The target is a glutaredoxin-dependent peroxiredoxin, from a family of enzymes that reduce peroxides. The site spans a short helix, neighbouring strands and several loops, and the design against it was a 70-residue minibinder. Every structure and binding outcome here is a computed prediction, with no measurement behind it.

Target sequence: MASKHWIAGVVIAAAAGMGAWVYSGAGQTAAPQSTFVLLDGSKQTTADLKGKVTLVNFWATSCTTCVAEMPEIVATHQKFQSQGFETLAVAMSYDPPSYVVNFADSRKLPFKVALDNTGAVARAWGDVQLTPTTYIVNKRGDIVKRYVGAPDFAELHRLIEKLLAEA

Starting binder: QNYRRIYKAVYVDLDDAVEAGDEEGFAEYMKMHFGFTDEQAREFYRFWRENRAAGRDPADVFEEFMRRQQ

Here is the predicted structure of the unmutated complex.
Amino acid sequence: MASKHWIAGVVIAAAAGMGAWVYSGAGQTAAPQSTFVLLDGSKQTTADLKGKVTLVNFWATSCTTCVAEMPEIVATHQKFQSQGFETLAVAMSYDPPSYVVNFADSRKLPFKVALDNTGAVARAWGDVQLTPTTYIVNKRGDIVKRYVGAPDFAELHRLIEKLLAEA
Amino acid sequence: QNYRRIYKAVYVDLDDAVEAGDEEGFAEYMKMHFGFTDEQAREFYRFWRENRAAGRDPADVFEEFMRRQQ
């Protein structure tokens, strides 16, 4: 039988962490535990995002705004990738897989693309229904910004620079 | 054409559904994206499970079933 001392220790640490979050980091939330199946069949998890600043973009090939902003997402990735910035484009469950692969290939997208075929990622990330929806995740794995619709890219770049400078 | 590369993530999702015993999720996916009837989707779930358990390459299993449908 596992000792109650181990259970009590875990509860105390969790409560302290939640308390600190409420008082010092209101509005920052750990990115939901997720597994991303990439177009090449490999998997990436939310834990793998730690240590990098990550743009997580929910999109679809049928989304006119998503397609129109994609060049700016590409430019953002290219500007910051060497500084510890990562981009993860998550295609919504209703987007046919062949459309996503063909788009990524024809546009030569330089970042990771995942298929959310079950919709589990969109559900975990706040039940994403509107595209584009873009999350910015800091080096600690916390969501610090959410954009519904195309972001202001000048503001976004300033945010990325700030987050890349943080520990 | 290069469907073996195009559907790499699809094969992973189908394997994951079988591993979880999620026939419903598997069937809904095939109906939504590949135009399967419910009967075809249920048949494919069993076919995929059996052939993948036998160690067959997922692209080969996928191709064979598609040929059998038309």

Below, residues numbered up to 34 are the binder's, and those from 37 upward are the target's. The binder's first helix lay across the site, with I6, Y7 and V10 against the target helix carrying P97, S98 and V101. A9 and V12 met strand residues V37, G41 and L115, K8 rested on D40, and D13 hydrogen-bonded to loop residue N117. Salt bridges joined R5 to D105 and D16 to K43. From the second helix, Y29 reached N117 and H33 reached the loop around S93.

Each design was made from the best one so far, which I'll call the baseline, and compared with it.

## Design 1: D13F and D16E

The D13F/D16E mutant was predicted to bind the target far more avidly than the starting binder. Both changes were in the first helix. F13 gave up the aspartate's hydrogen bond to target N117 but packed against both N117 and T118, while E16 kept the salt bridge to K43. Binder Y7 also picked up S98. A ring can cover that loop without the cost of stripping water from a charge, though this pair alone couldn't apportion the credit. Both changes went into the baseline.

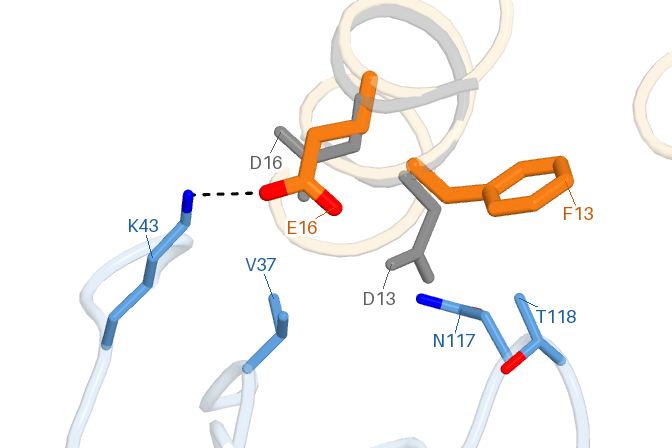
D13F and D16E near target V37, K43, N117 and T118, with old side chains gray, new ones orange and target residues blue. These views use one predicted model apiece and draw its polar contacts as dashes; some don't hold up in repeat predictions, and the text doesn't count them.

## Design 2: A9V

The modelled complex with the A9V variant was less tight than the baseline's. Valine kept the alanine's contact with target L115 and its backbone hydrogen bond to N117, and added V37. However, binder Y7 lost P97 and S98. The extra bulk may have shifted the helix, trading one contact for others. A9 stayed.

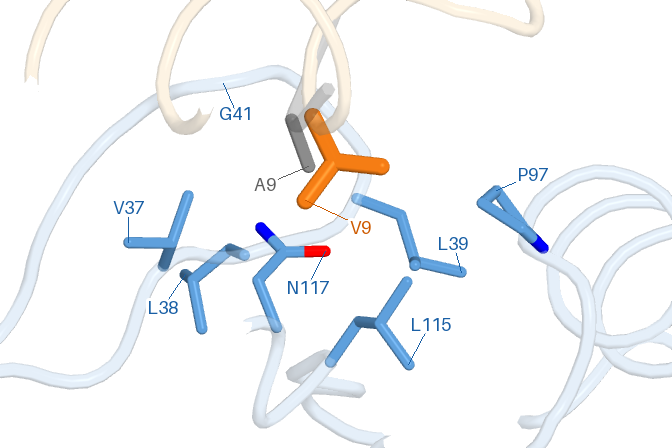
A9V with target V37, L115 and N117.

## Design 3: A9E and V12M

A9E with V12M on the target: probable severe impairment. The variant could not be placed reliably, so there were no new contacts to read. A9 had faced target L115, and V12 had sat on V37 and G41. A carboxylate beside leucine or a longer chain against the strands could each be responsible. Neither change was kept.

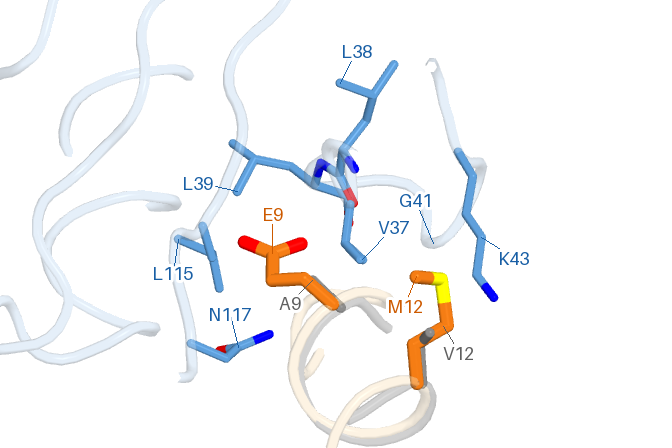
A9E and V12M laid onto the earlier design's pose, near target V37, G41 and L115.

## Design 4: E16V

Basically, E16V pushed predicted binding downward. The glutamate had formed a salt bridge with target K43, whereas the short, uncharged valine hardly reached that lysine. Losing the charge pair was the likely cost, and E16 remained.

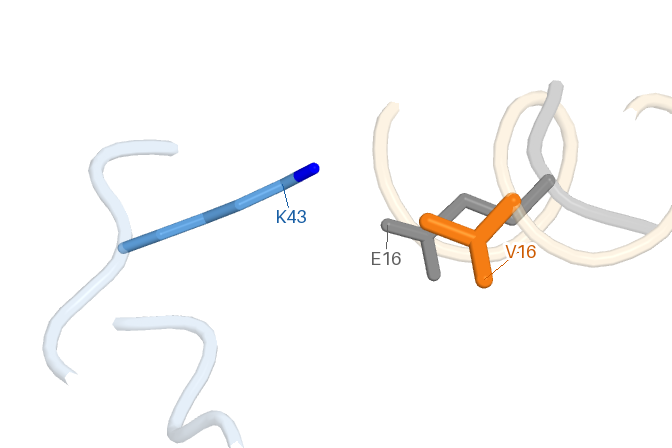
E16V beside target K43.

## Design 5: V12Y and M32W

Carrying V12Y and M32W, the binder was expected to attach much less firmly. No dependable binding arrangement emerged. V12 had fitted against target V37 and G41, while M32, in the second helix, had only grazed S93 and Y94. A tyrosine may be too large to lie so near the target backbone, but the tryptophan could also have interfered. Both were dropped.

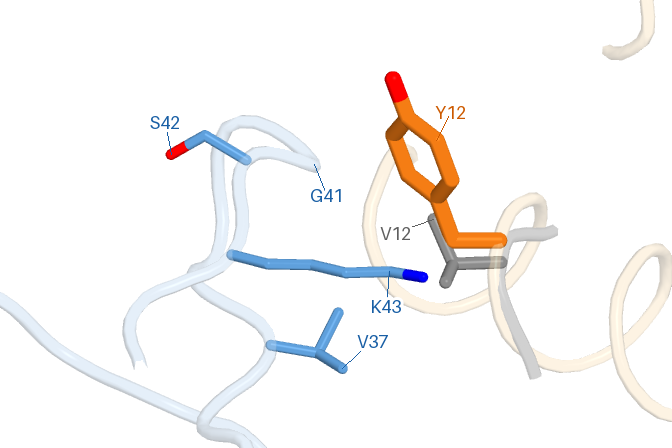
V12Y with target V37, G41, S42 and K43.

## Design 6: F13T

In the F13T variant, predicted recognition of the target was far poorer than in the baseline. Threonine still touched target N117 and made a hydrogen bond to it, much as the original aspartate had, but it lost T118. This single change suggested that broad coverage of the loop was worth more than that hydrogen bond. F13 stayed.

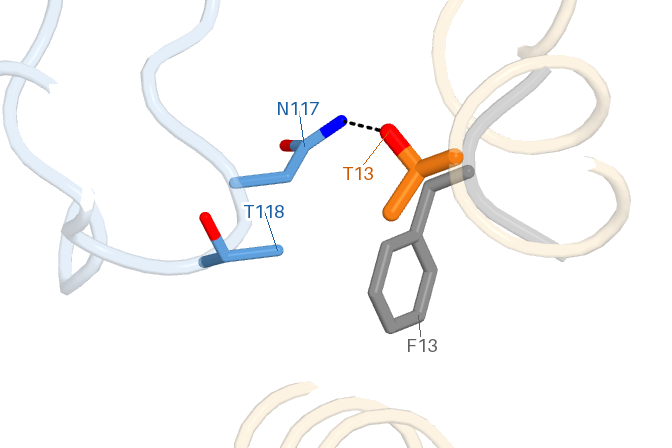
F13T against target N117 and T118.

## Design 7: Y7M and Y29V

The Y7M/Y29V mutant was predicted to bind much less avidly than the baseline. Its position on the target was too uncertain to assign contacts. Y7 had packed on target P97 and S98, and Y29 had both packed on N117 and hydrogen-bonded to it. Aromatic rings stack well on proline, and valine lacks tyrosine's reach and hydroxyl, so either loss could have mattered. Both tyrosines were retained.

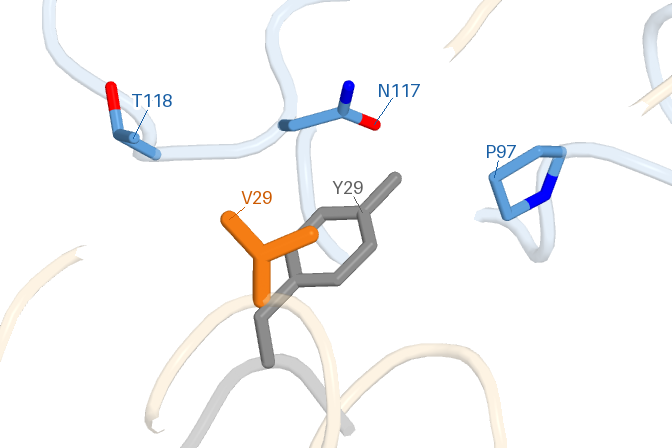
Y29V with target P97, N117 and T118.

## Design 8: K8N and H33S

The complex with the K8N/H33S variant was computed to be far looser than the baseline's. N8 rested on target D40 as the lysine had. H33 had hydrogen-bonded to the S93 backbone and packed on Y94 and P97, but serine only brushed S93 and P97. Binder F34 gained a contact with P97, while Y29 lost its hydrogen bond to N117. The contacts pointed toward the missing histidine, although K8N could not be cleared. The baseline stood.

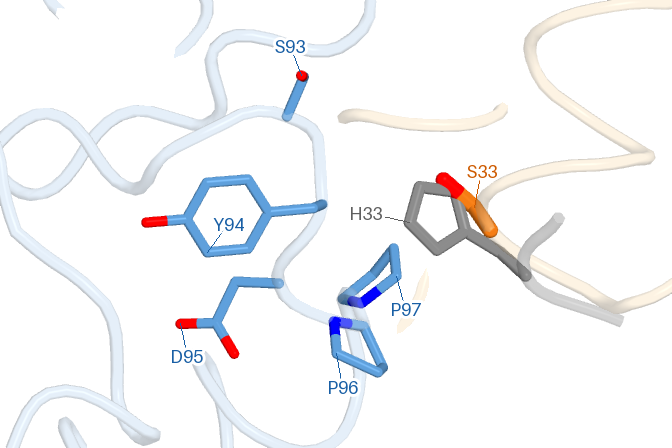
H33S beside the target stretch from S93 to P97.

## Design 9: I6M and Y11F

I6M with Y11F on the target: probable improvement. In this baseline, I6 had packed only on target V101, whereas methionine reached both S98 and V101. Its flexible, unbranched chain may settle more easily along that helix. Position 11 made no consistent target contact as either residue, so any contribution from it was presumably indirect. Both changes were carried forward, with the credit unresolved.

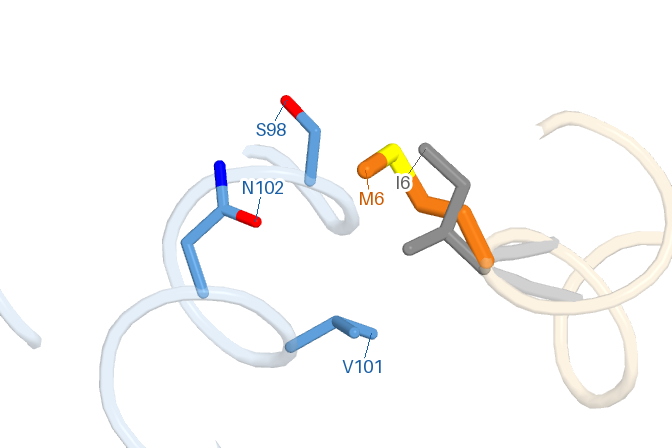
I6M near target S98, V101 and N102.

## Design 10: M6Y

Basically, M6Y left predicted binding about where it was. Tyrosine kept the methionine's contacts with target S98 and V101, and added both packing and a hydrogen bond with N102. The site evidently had room for a ring, but an exposed hydrogen bond competes with water and may add little. The baseline kept M6.

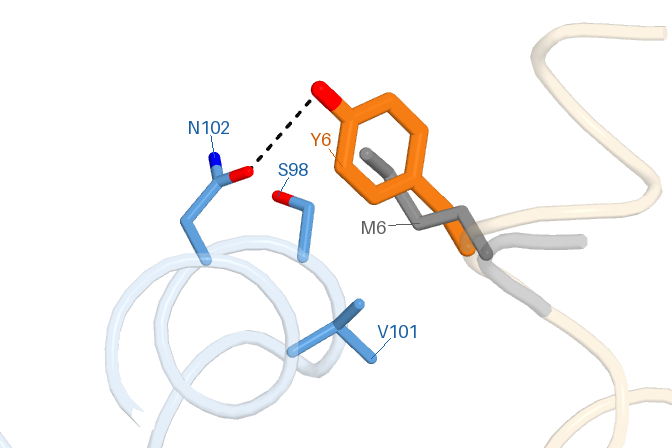
M6Y against target S98, V101 and N102.

## Design 11: A9E and E16K

Carrying A9E and E16K, the binder was predicted to hold on much less firmly. The modelling did not settle on a trustworthy complex. A9E again put a charge where alanine had met target L115, and E16K replaced the acidic partner of K43 with a like charge. Either could have been disruptive, and neither was adopted.

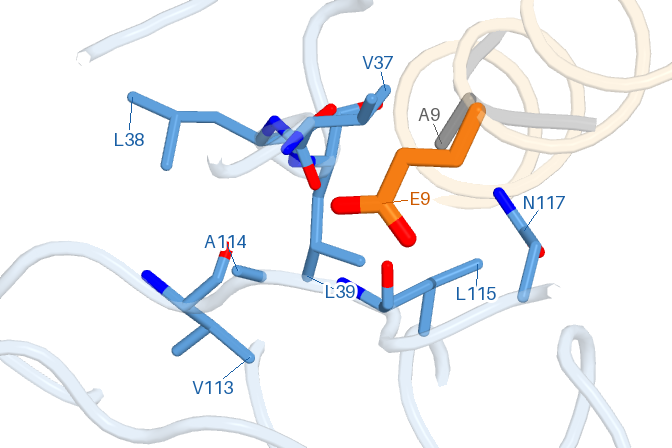
A9E laid onto the earlier design's pose, among target V37, L39, L115 and N117.

## Design 12: K8P

In the K8P variant, predicted recognition of the target was improved over the baseline. Proline packed on target D40 as lysine had, and neighbouring binder A9 gained a contact with L39. Proline usually disturbs a helix, but here its rigid ring may have shaped the backbone to seat A9 more snugly. The lysine had shown no salt bridge to D40, so there was none to lose. P8 joined the baseline.

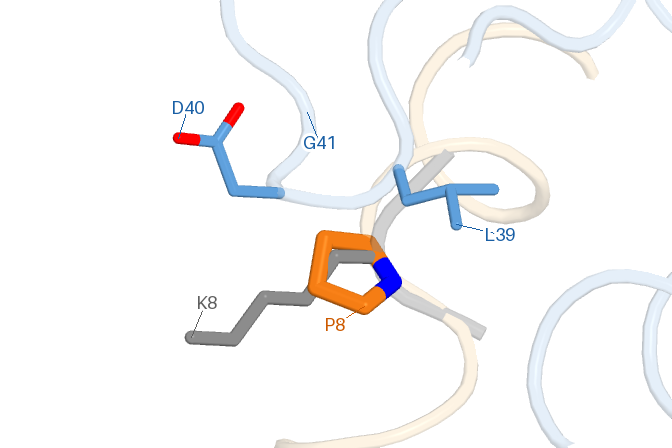
K8P beside target L39, D40 and G41.

## Design 13: M6L and P8V

The M6L/P8V mutant was expected to bind less avidly than the baseline. L6 still touched target S98 and V101, and V8 still touched D40. Binder R5 gained a hydrogen bond to N102, but A9 lost both its L39 contact and its backbone hydrogen bond to N117. That fitted the idea that proline helps position A9, though leucine may have shared the blame. M6 and P8 stayed.

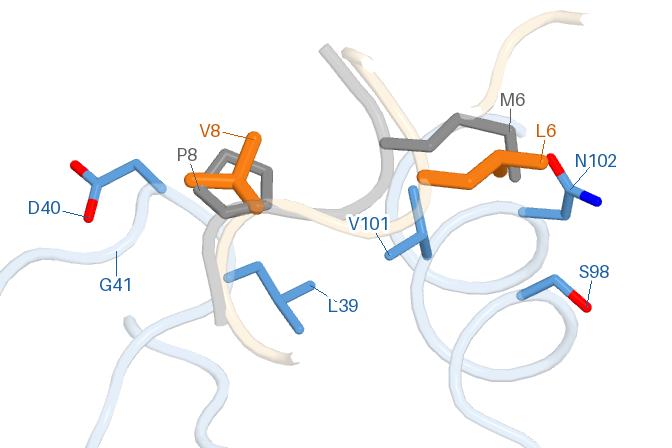
M6L and P8V with target L39, D40, S98 and V101.

## Design 14: A9F

The predicted complex with the A9F variant was less tight than the baseline's. Phenylalanine kept target L39 and L115 and reached on to P97 and V101, but the backbone hydrogen bond to N117 disappeared. As with valine, a larger side chain touched more of the target while a contact of another kind or place gave way, perhaps because the helix could no longer sit as it had. Alanine was retained.

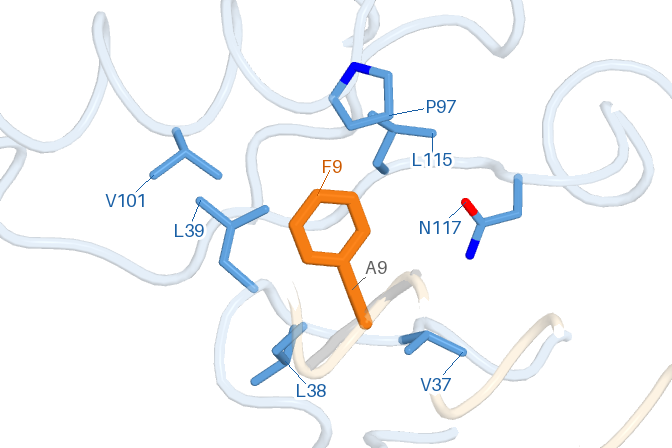
A9F among target L39, P97, V101, L115 and N117.

## Design 15: A9I and Y29R

A9I with Y29R on the target: probable large impairment. I9 added target V37 and L38 to L39 and L115, but lost the backbone hydrogen bond to N117. R29 kept the tyrosine's interactions with N117 and added hydrogen bonds to the S93 and N117 backbones. Binder F13 left T118 and picked up V37 and L115. Bulk at position 9 may again have disturbed the fit, though the arginine's effect was not separable. Both changes were discarded.

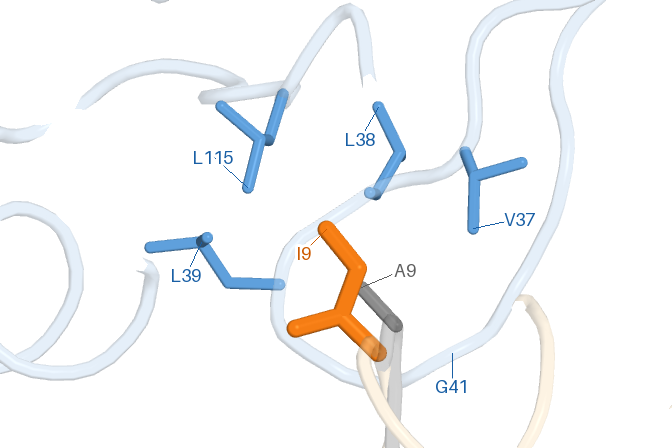
A9I with target V37, L38, L39 and L115.

## Design 16: V10A and V12L

Basically, V10A with V12L pushed predicted binding sharply downward. Valine at 10 had packed on target P97, which alanine scarcely reached. L12 kept V37 but exchanged G41 for K43. One side chain was plausibly too short and the other too long, although their costs were not measured apart in the models. Both valines remained.

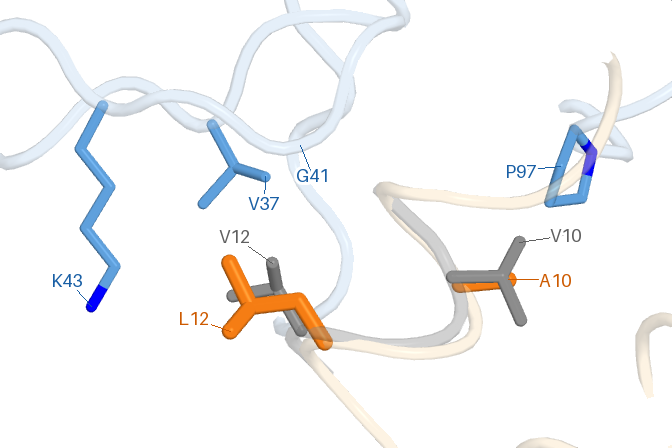
V12L and V10A near target V37, G41, K43 and P97.

## Design 17: V10K and Y29W

Carrying V10K and Y29W, the binder was expected to attach far less firmly. No convincing placement was found. Lysine brought a charge to where valine had packed on target P97, and tryptophan put a larger ring without a hydroxyl where tyrosine had bonded to N117. Either might explain the result, and the baseline was unchanged.

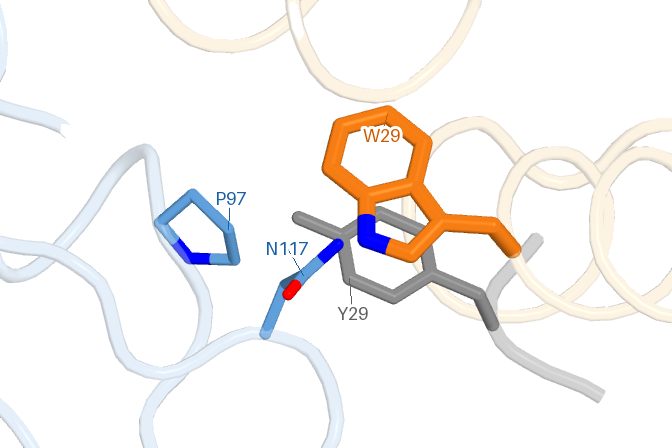
Y29W with target P97 and N117.

## The best design and what the target wants

The best was design 12, which carried I6M, K8P, Y11F, D13F and D16E. It had a confidently modelled interface and was predicted to bind far better than the starting binder.

Final binder: QNYRRMYPAVFVFLDEAVEAGDEEGFAEYMKMHFGFTDEQAREFYRFWRENRAAGRDPADVFEEFMRRQQ

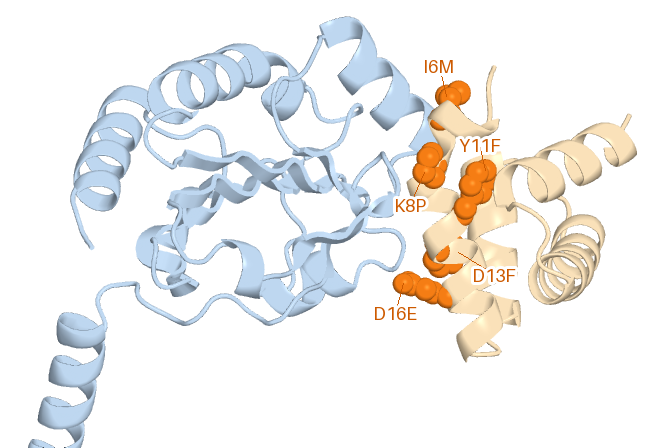
The final complex, with the target pale blue, the binder pale orange and side chains that differ from the start as orange spheres.

The predictions favor a closely seated first helix. The clearest evidence came from single changes, which supported alanine at binder position 9 against target L39 and L115, phenylalanine at 13 over N117 and T118, proline at 8 beside D40, and an acid at 16 to pair with K43. Position 6 accepted methionine or tyrosine about equally over S98 and V101.

The models also favor keeping compact valines at 10 and 12, against P97 and V37/G41 respectively, along with Y7 on P97 and S98, Y29 on N117, and H33 on the S93 loop. Those positions changed only in pairs, so their individual importance is less certain. R5 paired with D105 in the final complex but was never varied.

The predictions argue against bulk at 9, a small polar residue at 13, and loss of the acid at 16. More tentatively, they disfavor charges at 9 or 10 and anything larger than valine at 12. Extra contacts alone were a poor guide, since several designs gained some and were predicted to bind no better or worse.